Mutations in an antibody Fv modelled against a DUF3617 domain-containing protein

A tryptophan, lying on a strand just beyond a pair of glutamates, is the most distinctive residue of this site on a DUF3617 domain-containing protein from Paracoccaceae. The site combines acidic loops with strands bearing leucine, methionine and glutamine.

Target sequence: MIARAGLAMALMSGAAIAQTVQPSDFNGDWTAGDPSACVLFRDSENFAMRIENGVMQGLESSCDMRDPVPVRGMGALLFDMSCGGEGETWTYRALFMQDGPDHLILVQDGLAQTLSRCLNTQPSGAGTPSK

Starting Fv: VH: QVQLKESGPGLVAPSQSLSITCTVSGFILFNLRLHWVRQPPGKGLEWLGVILSHGHKKYNSALMSRVSISKDNSKSQVFLKMKSLQTDDTAMYYCARVRSSRRTGKYTLSYWGQGTSVTVSS VL: QAVVTQESALTTSPGETVTLTCRSSTGAITESNHANWVQEKPDHLFTGLIGGKGTRLPGVPARFSGSLIGDKAALTITGAQTEDEAIYFCALVYGRVIVFGGGTKLTVL

Predicted complex (target, then binder):
Amino acid sequence: MIARAGLAMALMSGAAIAQTVQPSDFNGDWTAGDPSACVLFRDSENFAMRIENGVMQGLESSCDMRDPVPVRGMGALLFDMSCGGEGETWTYRALFMQDGPDHLILVQDGLAQTLSRCLNTQPSGAGTPSK
Amino acid sequence: QVQLKESGPGLVAPSQSLSITCTVSGFILFNLRLHWVRQPPGKGLEWLGVILSHGHKKYNSALMSRVSISKDNSKSQVFLKMKSLQTDDTAMYYCARVRSSRRTGKYTLSYWGQGTSVTVSS
Amino acid sequence: QAVVTQESALTTSPGETVTLTCRSSTGAITESNHANWVQEKPDHLFTGLIGGKGTRLPGVPARFSGSLIGDKAALTITGAQTEDEAIYFCALVYGRVIVFGGGTKLTVL
Repeated sequence: MIARAGLAMALMSGAAIAQTVQPSDFNGDWTAGDPSACVLFRDSENFAMRIENGVMQGLESSCDMRDPVPVRGMGALLFDMSCGGEGETWTYRALFMQDGPDHLILVQDGLAQTLSRCLNTQPSGAGTPSK
Repeated sequence: QVQLKESGPGLVAPSQSLSITCTVSGFILFNLRLHWVRQPPGKGLEWLGVILSHGHKKYNSALMSRVSISKDNSKSQVFLKMKSLQTDDTAMYYCARVRSSRRTGKYTLSYWGQGTSVTVSS
Repeated sequence: QAVVTQESALTTSPGETVTLTCRSSTGAITESNHANWVQEKPDHLFTGLIGGKGTRLPGVPARFSGSLIGDKAALTITGAQTEDEAIYFCALVYGRVIVFGGGTKLTVL
């Protein structure tokens, strides 16, 4: 009767590389301005982009965040962004990366930018159409 | 509030090139589209072109061989370049914000820069 | 190519109602043309007044209103004031393109 203890060594190597961010981890309101004074859907220094249900809503556009691809060891996803606005459609590739719970690194079109998660978000004014 | 400020060379000789910078503050340039407009002395407004939030451009067809628009999102700057200037390119040059909203379905020419004067003279 | 036409000049008096008009060579102006109105004052100071669908911009006095009348866009100043003496431009916004009218010089005597 010979018992082999082979299972413990596999667990040590797997935990260091199993960093899996999900698309829903980016849900929230994100601003380049003051995260304590975010506003939606208006021109403002504290304008916030909203990410929800696989959609990133900006002031002038809305983008579907398609076909997520994990980036190993970075807490990041690549997306094919499928966007519409101003009577046009377009696509681009973007990287979304967590920087702790309250910051998002967004890389697109040659720009890397840090956004802050909104702590307080003013809702849209009365009469904003729902879609 | 979005603020727009143009800066340019002031005086340019004929046949030379013009470069004007629009500096945007109070918002992320990546999320804005901006237009270039000029007004020759004693005349009306002429649309020169636009750069959209995602970098697509459209130019006034009468000027498109001489005009280019670009931006640098990291500096919050939009650039107007024109080549082969002539005296009739003398004008006030403006960058302007047109807000479009998917939610309201409106186009609003909401903010104007203060303008910069360009004189083309030998 | 649209040509946008405005009255070259209008004269009014303080307290009077005046209407400036804007017409497109390509047909009737509708809400989809997003007629905007912009005021020019000395020295080359441009201020937006009316945005798409007749929306008054923040800080614009209530005496300014935008509408569609027949096949034209209209800017109405109800109870004109001496400080309303300016040049007024109509602008049609076609997606990515802006087409300006020639401007109306309003004199308030």

All structures and effects on binding are computed, not measured, and reflect how a structure prediction model judges the interface. Binder residues are marked HC (heavy chain) or LC (light chain), unmarked residues are the target's, and numbering runs sequentially along each chain. Each mutant is built on and compared with the parent sequence, the best design up to that point.

Mutant 1. For HC F30I + HC R103K, predicted binding to the target is lower. In the parent sequence, HC F30 in CDR-H1 rests against Q108, while HC R103 in CDR-H3 lies against F41 and hydrogen-bonds to Q57. Lysine keeps the charge but lacks arginine's flat, hydrogen-bonding guanidinium group. The mutant has no reliable pose, so the loss cannot be traced to either position, and neither mutation is kept.

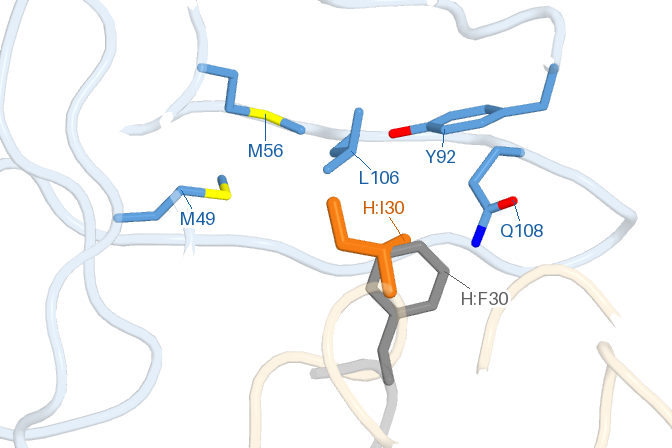
HC F30I near M49, L106 and Q108, with the old side chain in gray, the new one in orange and target residues in blue. Throughout, dashed lines are the polar contacts of just the one model drawn; the text follows the consensus of the predictions, so the two can differ.

Mutant 2. Within the binder, the HC F27L + HC R33H change decreases its predicted affinity for the target. In CDR-H1, HC F27 sits against F47 and L59, and HC R33 forms a salt bridge with E86 and a backbone hydrogen bond to E60. Histidine, shorter and mostly uncharged, is probably a poor partner for these acids, although the mutant cannot be placed with confidence. The parent sequence stands.

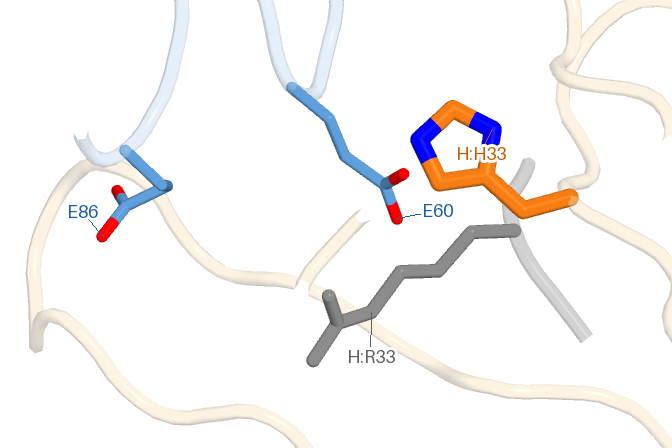
HC R33H with E60 and E86.

Mutant 3. As far as binding the target goes, HC F30I + HC R33D is predicted to be detrimental. The residue resting on Q108 shrinks, and a carboxylate replaces the arginine paired with E86. Charge repulsion is a plausible cause, but no dependable pose is available to support it. Both mutations are dropped.

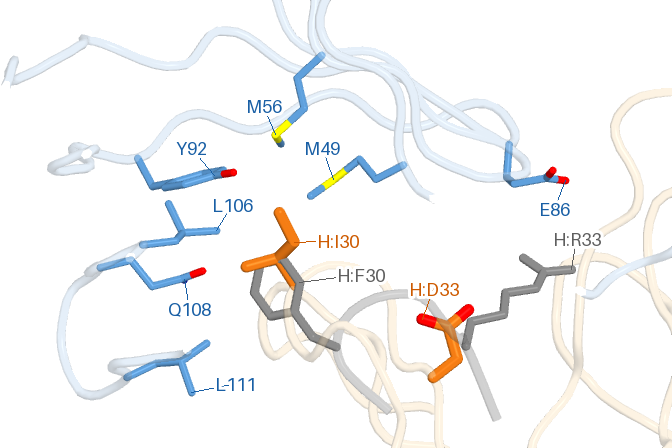
HC F30I + HC R33D with E86, L106, Q108 and L111.

Mutant 4. For HC L52F + HC S101R, computed binding to the target is about steady. HC L52 in CDR-H2 grazes E86 and E88, and the phenylalanine grazes only E88. In CDR-H3, HC R101 brushes L59 just as the serine does. The pose shifts and HC N31 comes to lie on F47, but neither larger side chain finds a firm partner. The parent sequence is retained.

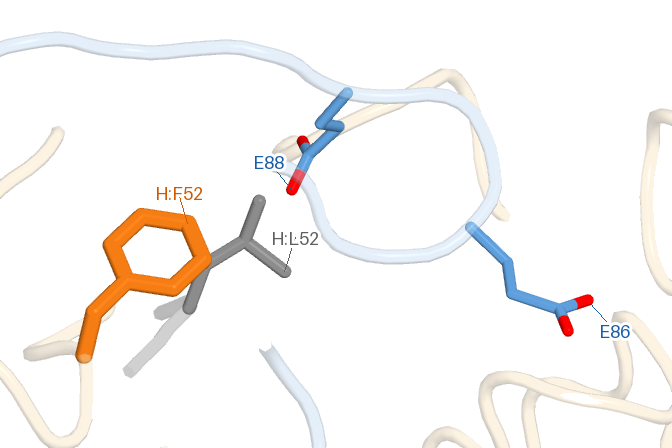
HC L52F with E86 and E88.

Mutant 5. The HC I28L + HC R102W change increases the binder's predicted affinity for the target. HC R102 in CDR-H3 rests only on S62, whereas the tryptophan spreads over Q57, E60, S61 and S62 and hydrogen-bonds to the backbone of G58 and S61. HC I28 in CDR-H1 sits against A32, but the leucine only skims A32 and Q113, and LC R96 loses its packing on E88. The broad indole ring is the likelier source of the gain, though it is not tested alone. Both mutations enter the parent sequence.

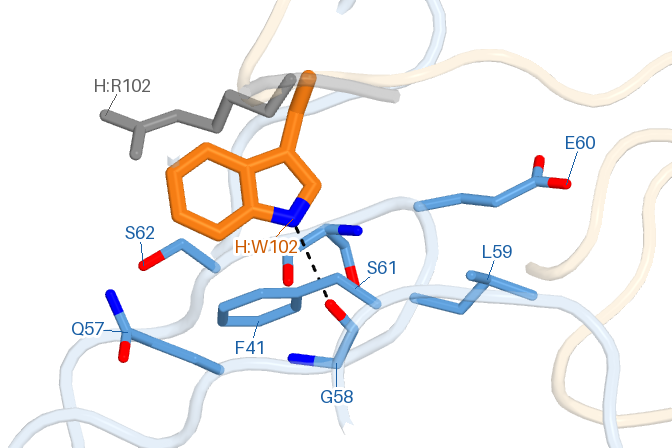
HC R102W with the target stretch from Q57 to S62.

Mutant 6. In terms of predicted binding, HC F27I + HC S100R is detrimental. HC F27 now covers D43, S44, F47 and L59, while isoleucine merely grazes D43 and S44. HC S100, lightly touching L59, E60 and E86, becomes an arginine pressed against E86. HC L52 and HC S53 lose their hold on that glutamate, suggesting that the arginine displaces them. New packing by HC R99, HC W102 and HC Y107 apparently does not compensate, and the mutant is set aside.

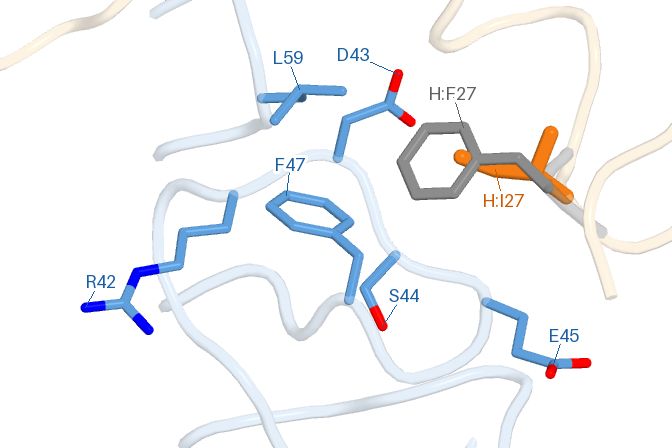
HC F27I with D43, S44, F47 and L59.

Mutant 7. For HC R97K + HC R99H, predicted binding to the target is much lower. In CDR-H3, HC R97 forms salt bridges with D43 and E60, and HC R99 lies against F41 and hydrogen-bonds to its backbone. The shorter replacements may lack the reach and hydrogen-bonding geometry that these contacts need, but the mutant yields no trustworthy pose. Both arginines stay.

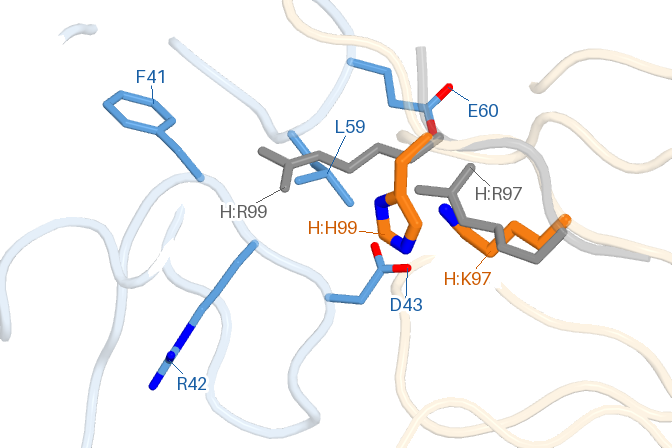
HC R97K + HC R99H, laid onto the pose of the parent sequence, with F41, D43 and E60.

Mutant 8. Within the binder, the HC F30I + HC S110L change increases its computed affinity for the target. HC I30 rests on Q108 and L111 as the phenylalanine does, and HC L110 in CDR-H3, like the serine, only brushes D43. The contacts do not explain the gain. Isoleucine is evidently tolerated at HC position 30 in this background, so mutants 1 and 3 may have suffered from their other mutations. Both mutations are carried forward.

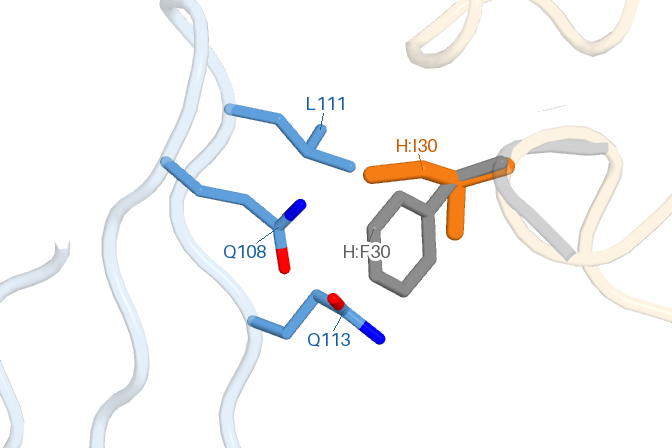
HC F30I with Q108, L111 and Q113.

Mutant 9. As far as binding the target goes, HC G26S + HC R103K is expected to be detrimental. HC G26 in CDR-H1 lightly touches S44 and E45, and the serine makes no consistent contact. HC R103 lies on F41, whereas the lysine meets P129 near the end of the target sequence. Together with mutant 1, this suggests that charge alone does not replace this arginine. Neither mutation is adopted.

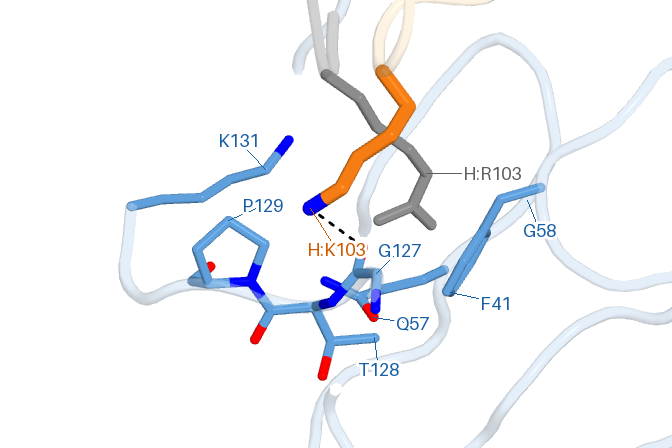
HC R103K with F41, Q57 and P129.

Mutant 10. For HC F27Y + HC R103G, modelled binding to the target is lower. Tyrosine keeps the phenylalanine's packing on F47 and L59 but gives up D43 and S44. Glycine removes the side chain that lies on F41 and makes no stable contact itself. Either loss could account for the result, and the parent sequence is unchanged.

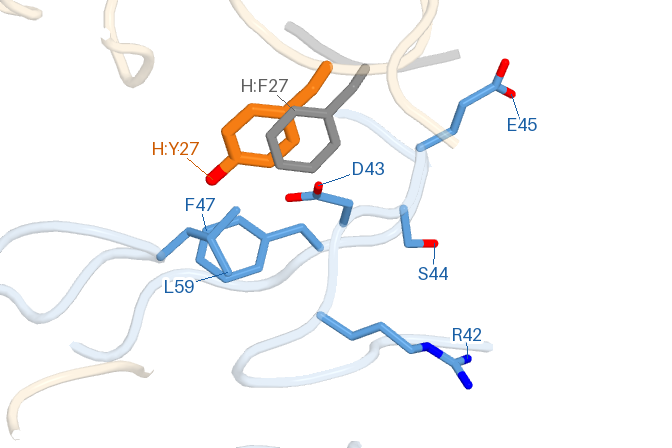
HC F27Y with D43, S44, F47 and L59.

Mutant 11. The HC V98Y + HC Y111N change sharply decreases the binder's predicted affinity for the target. HC V98 only grazes E60 and HC Y111 only grazes D43, so their contacts do not explain the size of the drop, and the mutant has no credible pose. Both lie at the base of CDR-H3, where large changes in side-chain size could disturb the loop. The mutant is discarded.

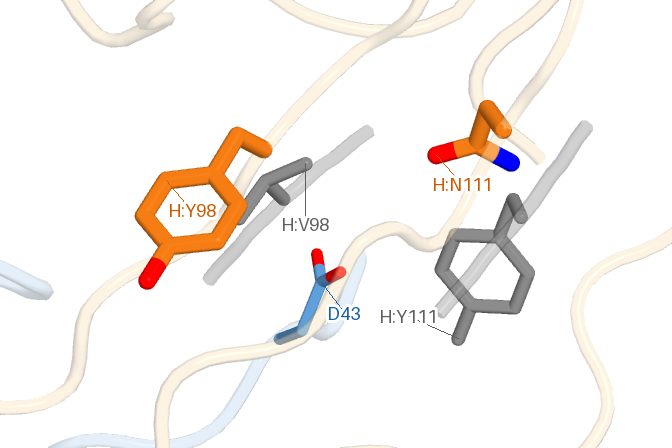
HC V98Y + HC Y111N with D43.

Mutant 12. For predicted binding to the target, HC N31Y + HC L32A is beneficial. HC N31 in CDR-H1 skims F47, L59 and E60, whereas the tyrosine rests on M49 and hydrogen-bonds to Q108, a combination suited to a ring with a polar tip. The alanine gives up the leucine's faint contact with D43. The pose shifts, and HC R99 gains a salt bridge with E45 and a hydrogen bond to the R42 backbone. HC F27 loses its packing on L59, HC L52 its packing on E88, and HC R33 its salt bridge with E86. Both mutations join the parent sequence.

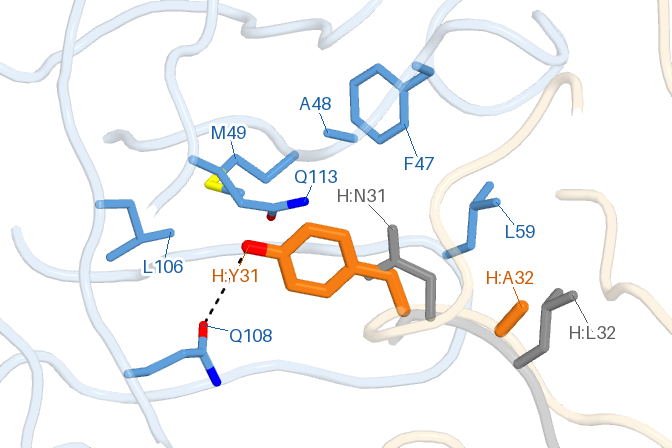
HC N31Y + HC L32A with F47, M49, L59 and Q108.

Mutant 13. For LC G95D + LC R96N, predicted binding to the target is higher. In CDR-L3, LC G95 has no lasting contact, but the aspartate lies against E86 and G87 and hydrogen-bonds to the G87 backbone. LC R96 pairs with E88, while the asparagine only brushes E86 and E88. HC K58 now forms a salt bridge with E88, HC L52 packs there again, and HC R99 bonds to the S44 backbone. The backbone bond and the substitute salt bridge may be why a more negative loop suits this acidic patch. Both mutations are kept.

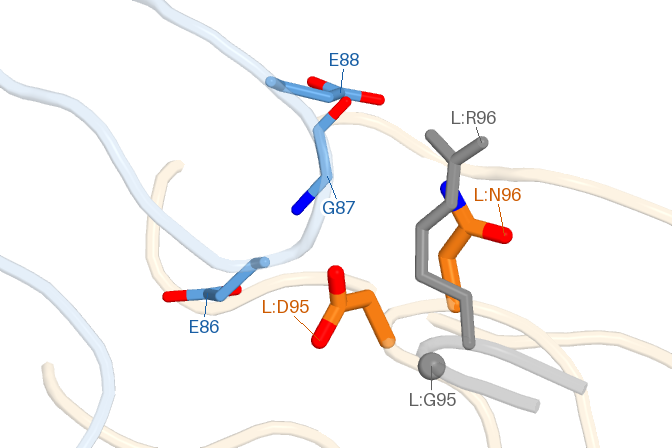
LC G95D + LC R96N with E86, G87 and E88.

Mutant 14. Within the binder, the HC L28S + HC H54K change greatly decreases its expected affinity for the target. HC L28 rests on A32, and HC H54 in CDR-H2 hydrogen-bonds to E88 and lies against both E88 and W90. Serine offers little nonpolar surface, and lysine has no ring to set against the tryptophan. Either could matter, but the mutant's pose is too uncertain to tell. The parent sequence stands.

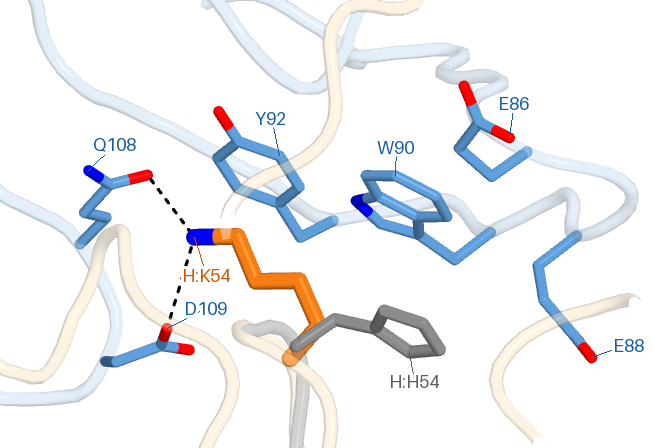
HC H54K with E86, E88 and W90.

Mutant 15. As far as binding the target goes, HC Y31N + HC H56K is computed to be detrimental. HC Y31 rests on M49 and hydrogen-bonds to Q108 and Q113, whereas the restored asparagine only grazes A48 and E60. In CDR-H2, HC K56 exchanges the histidine's hydrogen bond to E88 for a salt bridge, while HC L52 loses its packing and HC H54 its hydrogen bond there. With mutant 12, this points to the tyrosine as valuable, though neither isolates it. Both mutations are rejected.

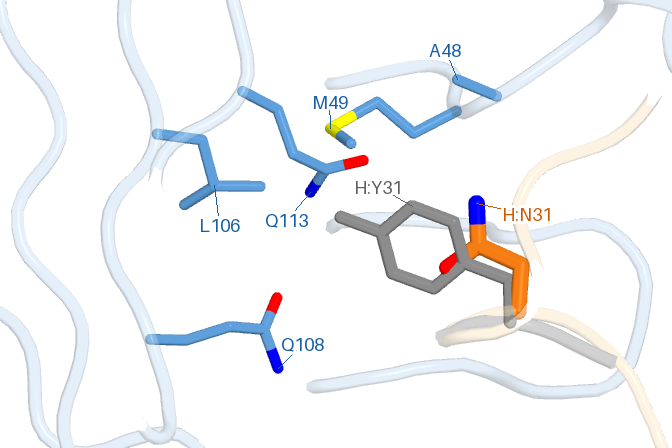
HC Y31N with A48, M49, Q108 and Q113.

Mutant 16. For HC L52Y + HC S100K, predicted binding to the target is lower. Tyrosine lies against E86 and E88 as the leucine does. HC S100 bonds to E60 through both backbone and side chain, and lysine keeps the backbone bond but otherwise only packs there. HC R33 also loses its packing on E86, and the backbone bonds from HC R99 to S44 and from LC D95 to G87 disappear. As in mutant 6, a long side chain at HC position 100 may crowd the interface. Neither mutation is retained.

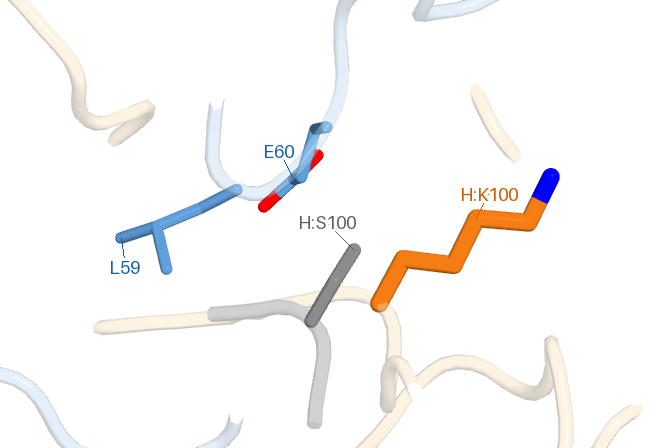
HC S100K with L59 and E60.

The best design overall is mutant 13, which carries HC I28L + HC F30I + HC N31Y + HC L32A + HC R102W + HC S110L + LC G95D + LC R96N. It is predicted to bind far better than the starting Fv, and its interface is modelled with confidence.

Final Fv: VH: QVQLKESGPGLVAPSQSLSITCTVSGFLLIYARLHWVRQPPGKGLEWLGVILSHGHKKYNSALMSRVSISKDNSKSQVFLKMKSLQTDDTAMYYCARVRSSWRTGKYTLLYWGQGTSVTVSS VL: QAVVTQESALTTSPGETVTLTCRSSTGAITESNHANWVQEKPDHLFTGLIGGKGTRLPGVPARFSGSLIGDKAALTITGAQTEDEAIYFCALVYDNVIVFGGGTKLTVL

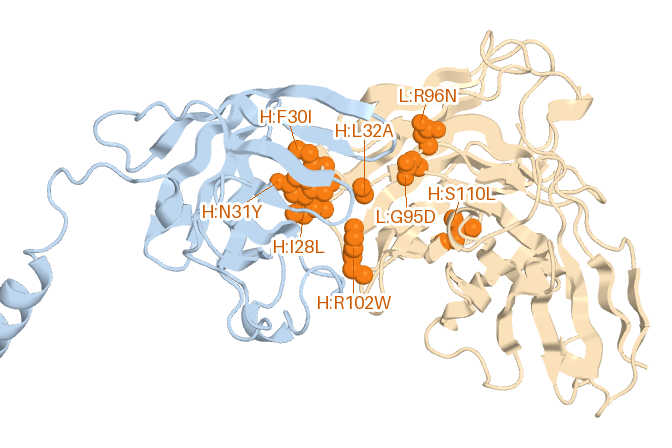
The final complex, with the target in pale blue, the binder in pale orange and side chains that differ from the start as orange spheres.

The predictions favor a binder that meets the acidic loops with arginines: HC R97 and HC R99 at E45, HC R103 at D43, and HC R33 at E60. Small hydroxyl side chains complete this network, with HC S53 bonding to E86, HC S100 to E60 and HC S101 to D43. E88 is held by HC H54, HC H56 and HC K58, with HC H54 also against W90 and LC D95 bonded to the neighboring G87 backbone. Nonpolar side chains suit A32 (HC L28) and Q108 and L111 (HC I30). Large rings that can hydrogen-bond are favored at HC Y31, against M49, Q108 and Q113, and at HC W102, which finally rests on R42 and bonds to the L59 backbone.

Because every mutant carries paired mutations, the cautions for single positions are inferences. The predictions argue against replacing HC F27, HC H54 or the arginines above, lengthening HC S100, or altering HC V98 and HC Y111 together. They also give no support to adding positive charge simply because the site is acidic: no mutant that introduces a lysine or arginine improves on its parent sequence.